# Reshaping a nanobody against an NTF2 family protein

The target is a nuclear transport factor 2 (NTF2) family protein from Rheinheimera: MISLNPTIASYWHAFNRHDTEALLSCFDPEAVLLYQNQIWVGCADIQRWQHQHQQQLQLVGAAEQAGQTLVQAKAGQQVWCYMFALQDGKISRLIVEPGVAA

The starting binder is a nanobody (VHH): QVQLQESGGGLEQAGDSLRLSCAASGLTVSRYEFGWFRQAPGKEREFVAYISARGGTTYYTNSVKGRFTISRDNAKNTVYLQMNSLKPEDTAVYYCARLDPNDDLDSEERNFYWGQGTQVTVSS

Computed backbone of the complex, before any changes:
Amino acid sequence: MISLNPTIASYWHAFNRHDTEALLSCFDPEAVLLYQNQIWVGCADIQRWQHQHQQQLQLVGAAEQAGQTLVQAKAGQQVWCYMFALQDGKISRLIVEPGVAA
Amino acid sequence: QVQLQESGGGLEQAGDSLRLSCAASGLTVSRYEFGWFRQAPGKEREFVAYISARGGTTYYTNSVKGRFTISRDNAKNTVYLQMNSLKPEDTAVYYCARLDPNDDLDSEERNFYWGQGTQVTVSS
Repeated sequence: MISLNPTIASYWHAFNRHDTEALLSCFDPEAVLLYQNQIWVGCADIQRWQHQHQQQLQLVGAAEQAGQTLVQAKAGQQVWCYMFALQDGKISRLIVEPGVAA
Repeated sequence: QVQLQESGGGLEQAGDSLRLSCAASGLTVSRYEFGWFRQAPGKEREFVAYISARGGTTYYTNSVKGRFTISRDNAKNTVYLQMNSLKPEDTAVYYCARLDPNDDLDSEERNFYWGQGTQVTVSS
């Protein structure tokens, strides 16, 4: 089983149940979200991003790499790679990119 | 009145280094988040590098990690992008931007303050 940092685990729980308040509480107020060459800065932007991406995600795997937590997840047929960076127990930066089919 | 002016672009050979500058007026660079973006012909503008307002925390898109470095010089009120090991794929117009939260939920665009851009061309 995959063991996740509590903040990242809370992110997935909030994201999959579409709990906007709980989701935003996982982020530093000045957090940066990078989604496929687009940048979203701060909680208002991240809220807008979340409302546009309300798919259910199934966790496939997780690893620690270069001081970040890498999570692979599926939304239907689509695989996504999430890279979380934390500061003071909050997500300071999240990068989301499409995965390469294996 | 915020103005950002990029400079330092040019024609380079693959493997060369180049430093871009983003001189700011109407703001103090140490108080704001900044990004470098680039736009190749026929493509959308893409994120390249980020630097936080305080502490100097940085992040880079994967294709430039280990080759590019964003920094700032508060005494010169300037943000830099050091580009090493240039590749033909780095050919683009490079833009500096002050990153602001976009609190207009009806807008698909971010309300960043953009510079005018500087051309970088890397030949093989």

The nanobody's framework and CDR2 lie against target strands bearing V32, L34, I39 and R93, while CDR3 reaches a helix bearing D45 and R48. Residues are numbered sequentially along each chain, without an antibody numbering scheme, and every replacement is in the binder. All structures and binding effects here are computed, not measured.

## 1. A53K

A53, in CDR2, has no steady target contact. True or false: A53K changes predicted binding very little?

False; predicted binding improves, and K53 is kept. The lysine only grazes the target's E30, but opposite charges may attract even at that distance. The binder's P101 also settles against target V41 and D45.

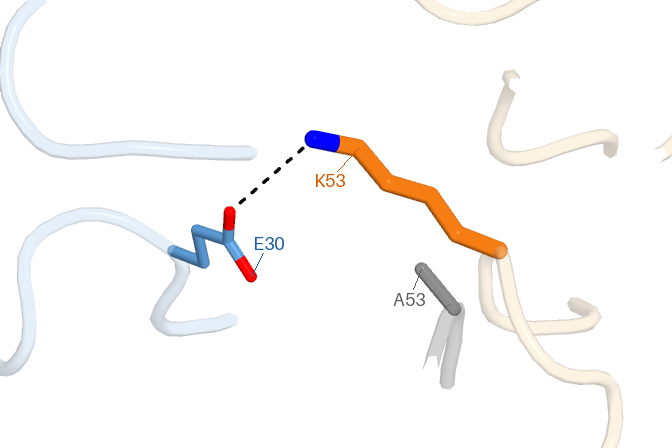
A53K near target E30, with the old side chain gray, the new one orange and target residues blue. Each close-up shows one of several predicted models, with close polar atoms joined by dashes; the text goes by what most predictions agree on, which may be fewer bonds.

## 2. N102L

N102, in CDR3, makes a backbone hydrogen bond to the target's R48. Should N102L be avoided?

Yes, predicted binding drops sharply, and no reliable pose emerges. Leucine could make the same backbone bond, so that contact does not explain the loss. The small, polar asparagine may help shape the loop.

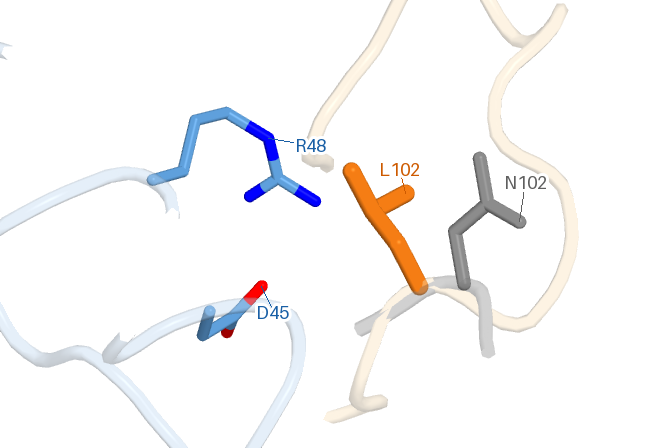
N102L beside target D45 and R48.

## 3. Y59H, P101I, N102Y and S107A

In CDR2, Y59 rests on target V32, L34 and R93. In CDR3, P101 lies against V41 and D45, and P101, N102 and S107 make backbone hydrogen bonds to R48. Suppose Y59H, P101I, N102Y and S107A go in together. Is that a predicted upgrade?

No, a large downgrade, with no dependable placement on the target. Losing N102 again is a plausible cause, but these replacements cannot be separated.

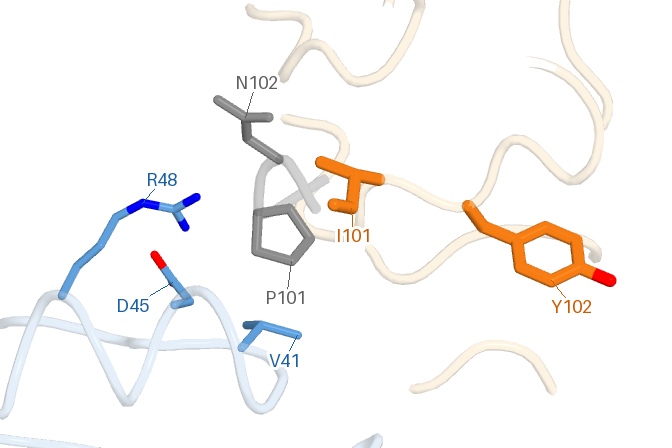
P101I and N102Y, laid onto the earlier design's pose, with target V41, D45 and R48.

## 4. L105Y

L105, in CDR3, touches target A44 and Q47 and makes a backbone hydrogen bond to Q47. True or false: L105Y weakens predicted binding?

False, it is predicted to bind more strongly, and Y105 is carried forward. The tyrosine keeps the backbone bond and lies against target L24, C43 and A44. In this design, its broad ring may cover that largely nonpolar helical patch better.

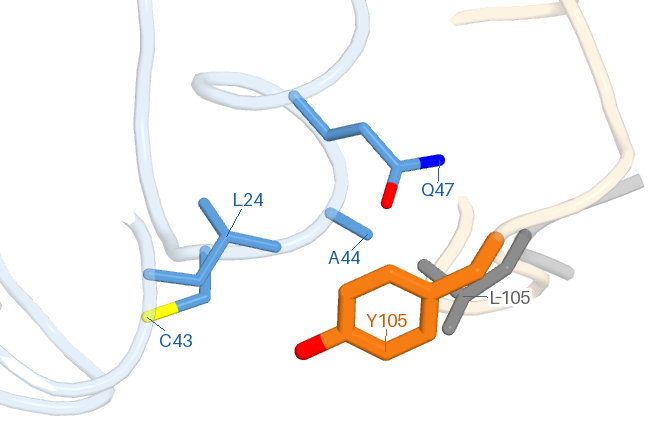
L105Y among target L24, C43, A44 and Q47.

## 5. Y59Q

Y59 lies across target V32, L34 and R93. Is any binding benefit expected from Y59Q?

Yes, a predicted benefit, and Q59 joins the best design so far. Of those partners, the glutamine keeps only R93, so added contact cannot explain the gain. A slimmer, flexible polar side chain may sit more easily beside the arginine.

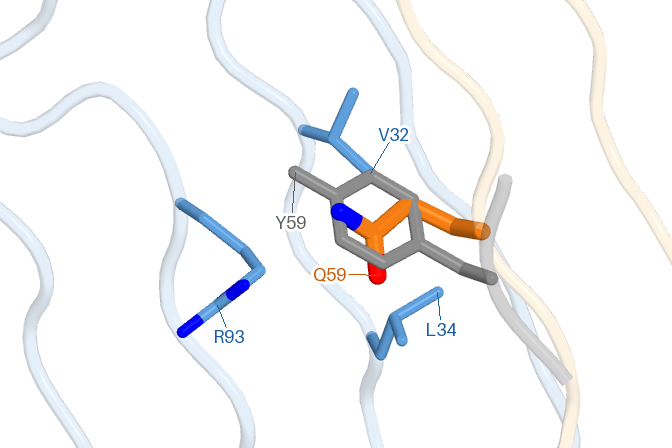
Y59Q with target V32, L34 and R93.

## 6. E33L, Y105L, S107P and R110Y

E33, in CDR1, brushes target V41. In CDR3, Y105 touches C43 and A44, and Y105 and S107 make backbone hydrogen bonds to Q47 and R48, respectively. R110 bonds to the target's I39 backbone, leans on W40 and forms a salt bridge with D45. True or false: combining E33L, Y105L, S107P and R110Y changes predicted binding very little?

False; it deteriorates greatly, and the pose becomes uncertain. Proline restricts the backbone and tyrosine cannot form a salt bridge, but no single replacement can be blamed.

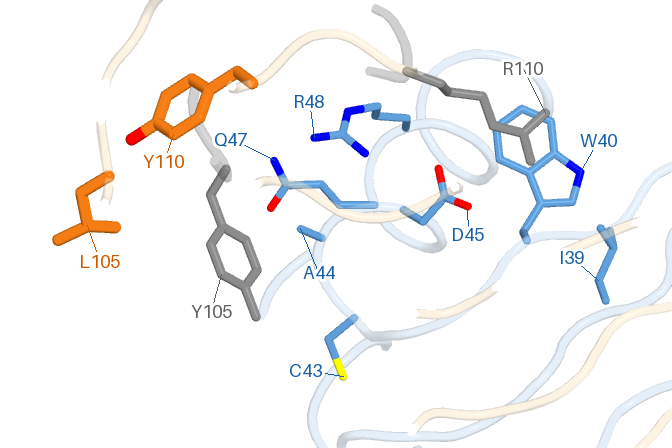
Y105L and R110Y, laid onto the earlier design's pose, with target I39, W40, D45 and neighbors.

## 7. R54S

R54, in CDR2, makes only glancing contact with the target's E30. Should R54S be avoided?

Yes, predicted binding falls steeply, leaving no trustworthy pose. So light a contact hardly accounts for this. The arginine may attract E30 from a distance or support CDR2's shape.

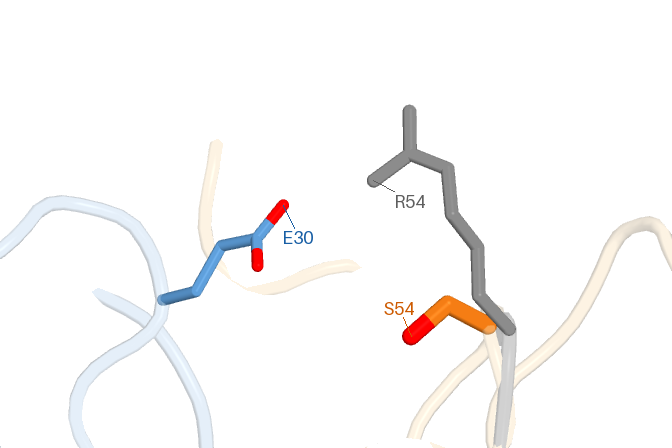
R54S, laid onto the earlier design's pose, near target E30.

## 8. Y50N, R54K, L99V and R110L

Y50, in CDR2, covers target V32, I39 and V41. R54 skims E30, CDR3's L99 skims V41, and R110 engages I39, W40 and D45. Would swapping in Y50N, R54K, L99V and R110L be a predicted upgrade?

No, a major downgrade, without a convincing pose. The variant gives up both an aromatic ring and a salt bridge, and each replacement's share is unknown.

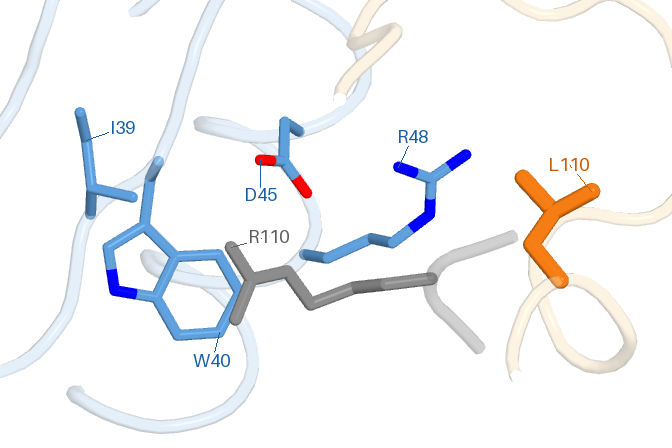
R110L, laid onto the earlier design's pose, with target I39, W40, D45 and R48.

## 9. E33M

E33 just reaches the target's V41. True or false: E33M makes the nanobody a weaker binder in the prediction?

True, much weaker, so it is set aside. Methionine does press against V41, but the binder's D100 loses its salt bridge to R48, and N102 loses its hold on G42 and A44. In this setting, the local gain seems to unsettle CDR3.

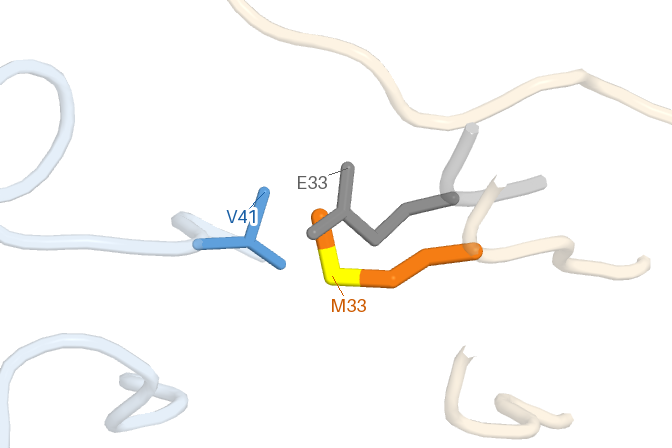
E33M beside target V41.

## 10. Y50A

Y50 spans target V32, I39 and V41. Is there any predicted benefit from Y50A?

None. It is a severe liability, and no credible pose remains. Alanine probably leaves this hydrophobic patch uncovered, which also fits the loss in the variant containing Y50N.

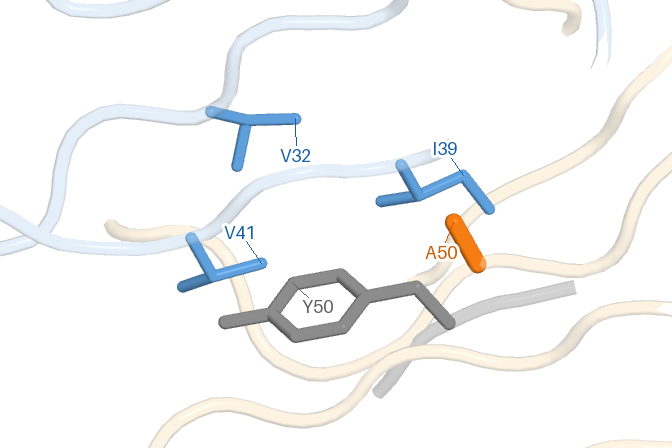
Y50A over target V32, I39 and V41.

## 11. E33M, T57D, D106N and F112W

E33 grazes target V41, while T57 in CDR2 and D106 and F112 in CDR3 have no steady target contact. True or false: together, E33M, T57D, D106N and F112W barely change predicted binding?

False; it improves, and all four are kept. D57 forms a salt bridge with target R93, W112 rests on V41, and the binder's K53 now pairs with E30. M33 lightly touches E30, V32 and V41, and N106 brushes R48. The new charge pairs and larger ring are plausible contributors, though none is isolated. Since E33M alone is predicted to be harmful, its effect evidently depends on its company or is outweighed.

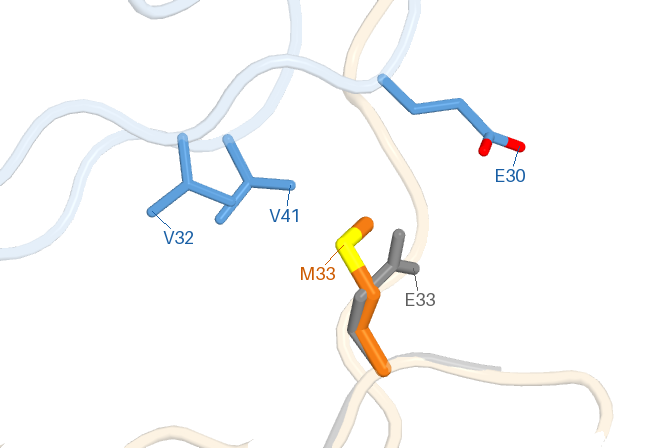
E33M, with the old binder laid onto the new pose, near target E30, V32 and V41.

## 12. L99F

L99 now sits against the target's V41. Should L99F be avoided?

Yes, predicted binding drops, and L99 stays. Phenylalanine still meets V41, but the binder's Q59 loses contact with I95, and framework K65 loses its salt bridge to E97. The bulkier ring may nudge the nanobody out of position.

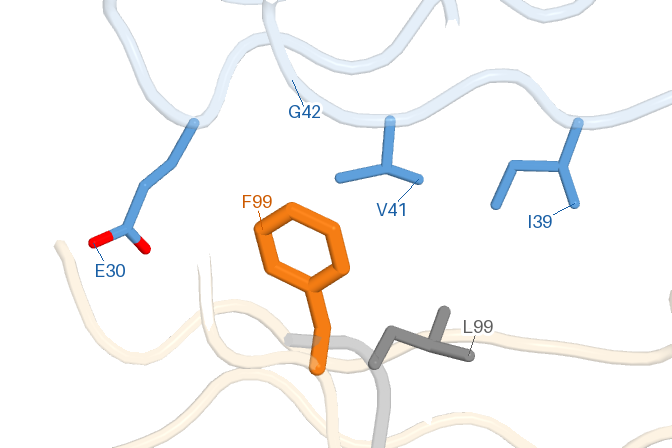
L99F with target E30, I39, V41 and G42.

## 13. N106Q

N106 is only just in contact with the target's R48. Suppose it is lengthened by N106Q. Is that a predicted upgrade?

No, more of a wash, and N106 remains. Glutamine touches R48 just as lightly, suggesting that either amide serves at this peripheral position.

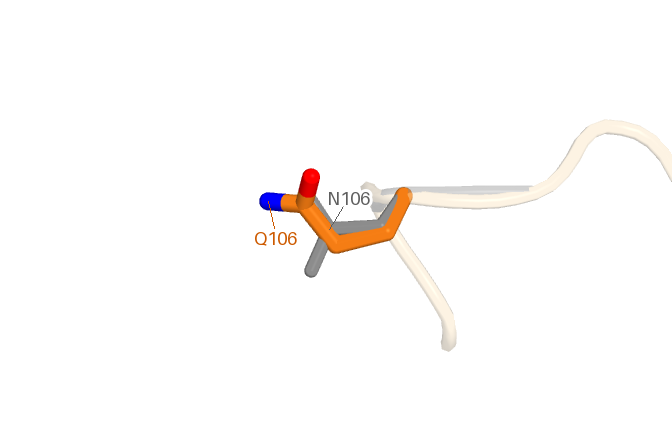
N106Q, with no target residue close enough to be drawn.

## 14. D103G

D103, in CDR3, skims the target's A44. True or false: D103G weakens predicted binding?

False; it barely shifts, and the replacement is not adopted. Glycine also skims A44, with some contacts rearranged elsewhere. The aspartate side chain probably adds little.

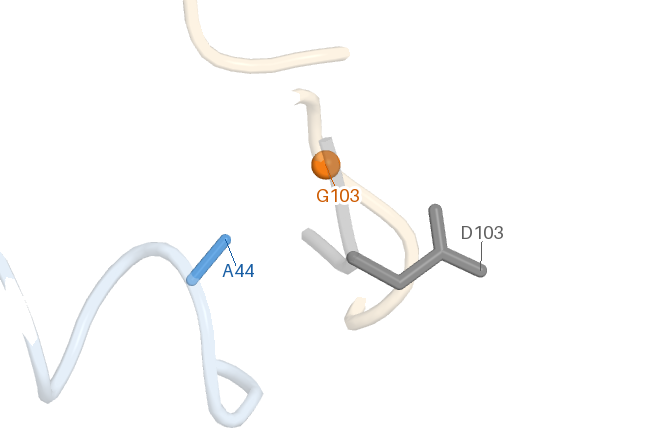
D103G beside target A44.

## 15. R110S

R110 hydrogen-bonds to the target's I39 backbone and forms a salt bridge with D45. Is any binding benefit predicted from R110S?

No benefit, no harm, so R110 stays. Serine hydrogen-bonds to D45, and the binder's N102 gains a backbone bond to C43, while D104 and S107 lose theirs to R48. These changes may balance, making the salt bridge dispensable here.

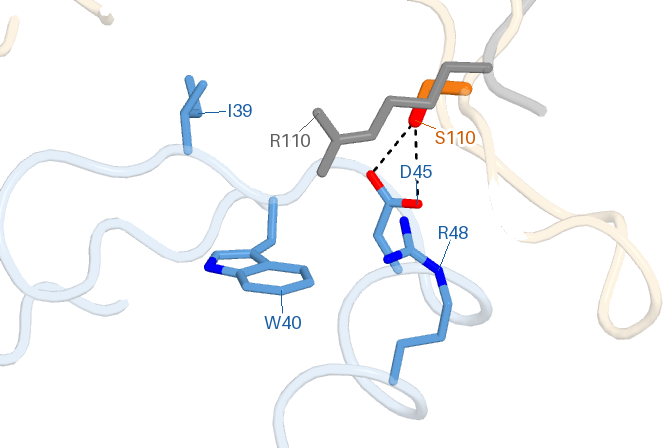
R110S with target I39, W40, D45 and R48.

## 16. P101R

P101 now rests against the target's E30. True or false: P101R changes predicted binding very little?

False; it deteriorates, and P101 is retained. Arginine forms a salt bridge with E30 and touches P29 and V41, but the binder's N102 loses its hydrogen bond to D45, and K65 its pairing with E97. Proline's rigidity may be worth more than another charge pair.

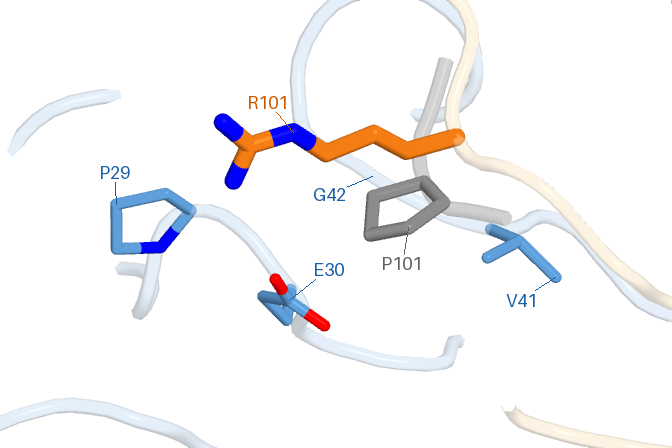
P101R with target P29, E30, V41 and G42.

## 17. Y105L

Y105 lies against target C43, A44 and Q47. Should Y105L be avoided?

Not necessarily; it is predicted to be neutral, and Y105 stays. Leucine covers the same residues plus L24 and makes a backbone hydrogen bond to Q47, while the binder's N102 loses bonds to V41 and D45. Tyrosine's earlier advantage seems to depend on the surrounding design.

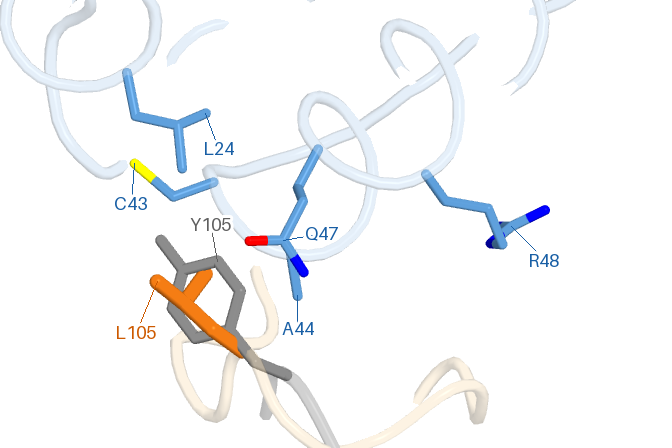
Y105L among target L24, C43, A44, Q47 and R48.

## What the target wants from a binder

The best design overall is variant 11, carrying E33M, A53K, T57D, Y59Q, L105Y, D106N and F112W: QVQLQESGGGLEQAGDSLRLSCAASGLTVSRYMFGWFRQAPGKEREFVAYISKRGGDTQYTNSVKGRFTISRDNAKNTVYLQMNSLKPEDTAVYYCARLDPNDDYNSEERNWYWGQGTQVTVSS

It is predicted to bind far better than the starting nanobody, and its modelled interface is confident.

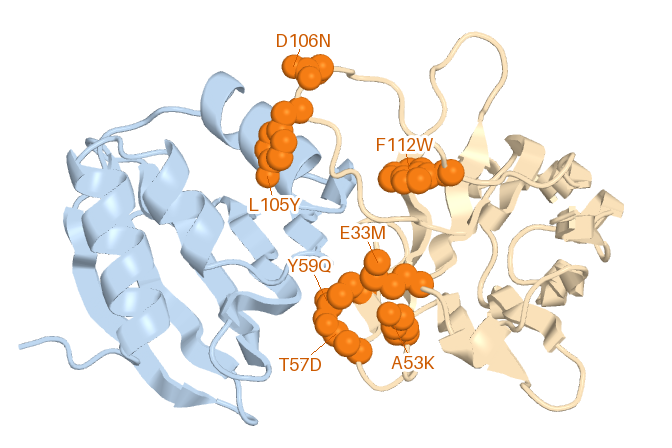
The whole final complex, with the target pale blue, the binder pale orange and side chains that differ from the start as orange spheres.

The predictions favor hydrophobic cover for the target's strands. Binder F37, F47 and Y50 share I39, with F47 also on L34 and Y50 on V32, while L99 and W112 meet V41. Around this core they favor complementary charges: K53 toward target E30, with R54 retained, D57 toward R93, and K65 toward E97. Glutamine is preferred over tyrosine at binder position 59.

Along the target's helix, the predictions favor a CDR3 that keeps P101 and N102, with N102 bonding to V41, A44 and D45, and D104 and S107 making backbone bonds to R48. In the final design, position 105 accepts tyrosine or leucine, and there is room for glycine at 103, glutamine at 106 or serine at 110, each tried singly.

The predictions argue against trimming Y50 or R54, enlarging L99, putting arginine at 101 or leucine at 102, and introducing E33M alone. They favor a new contact when it leaves the rest of the interface well seated.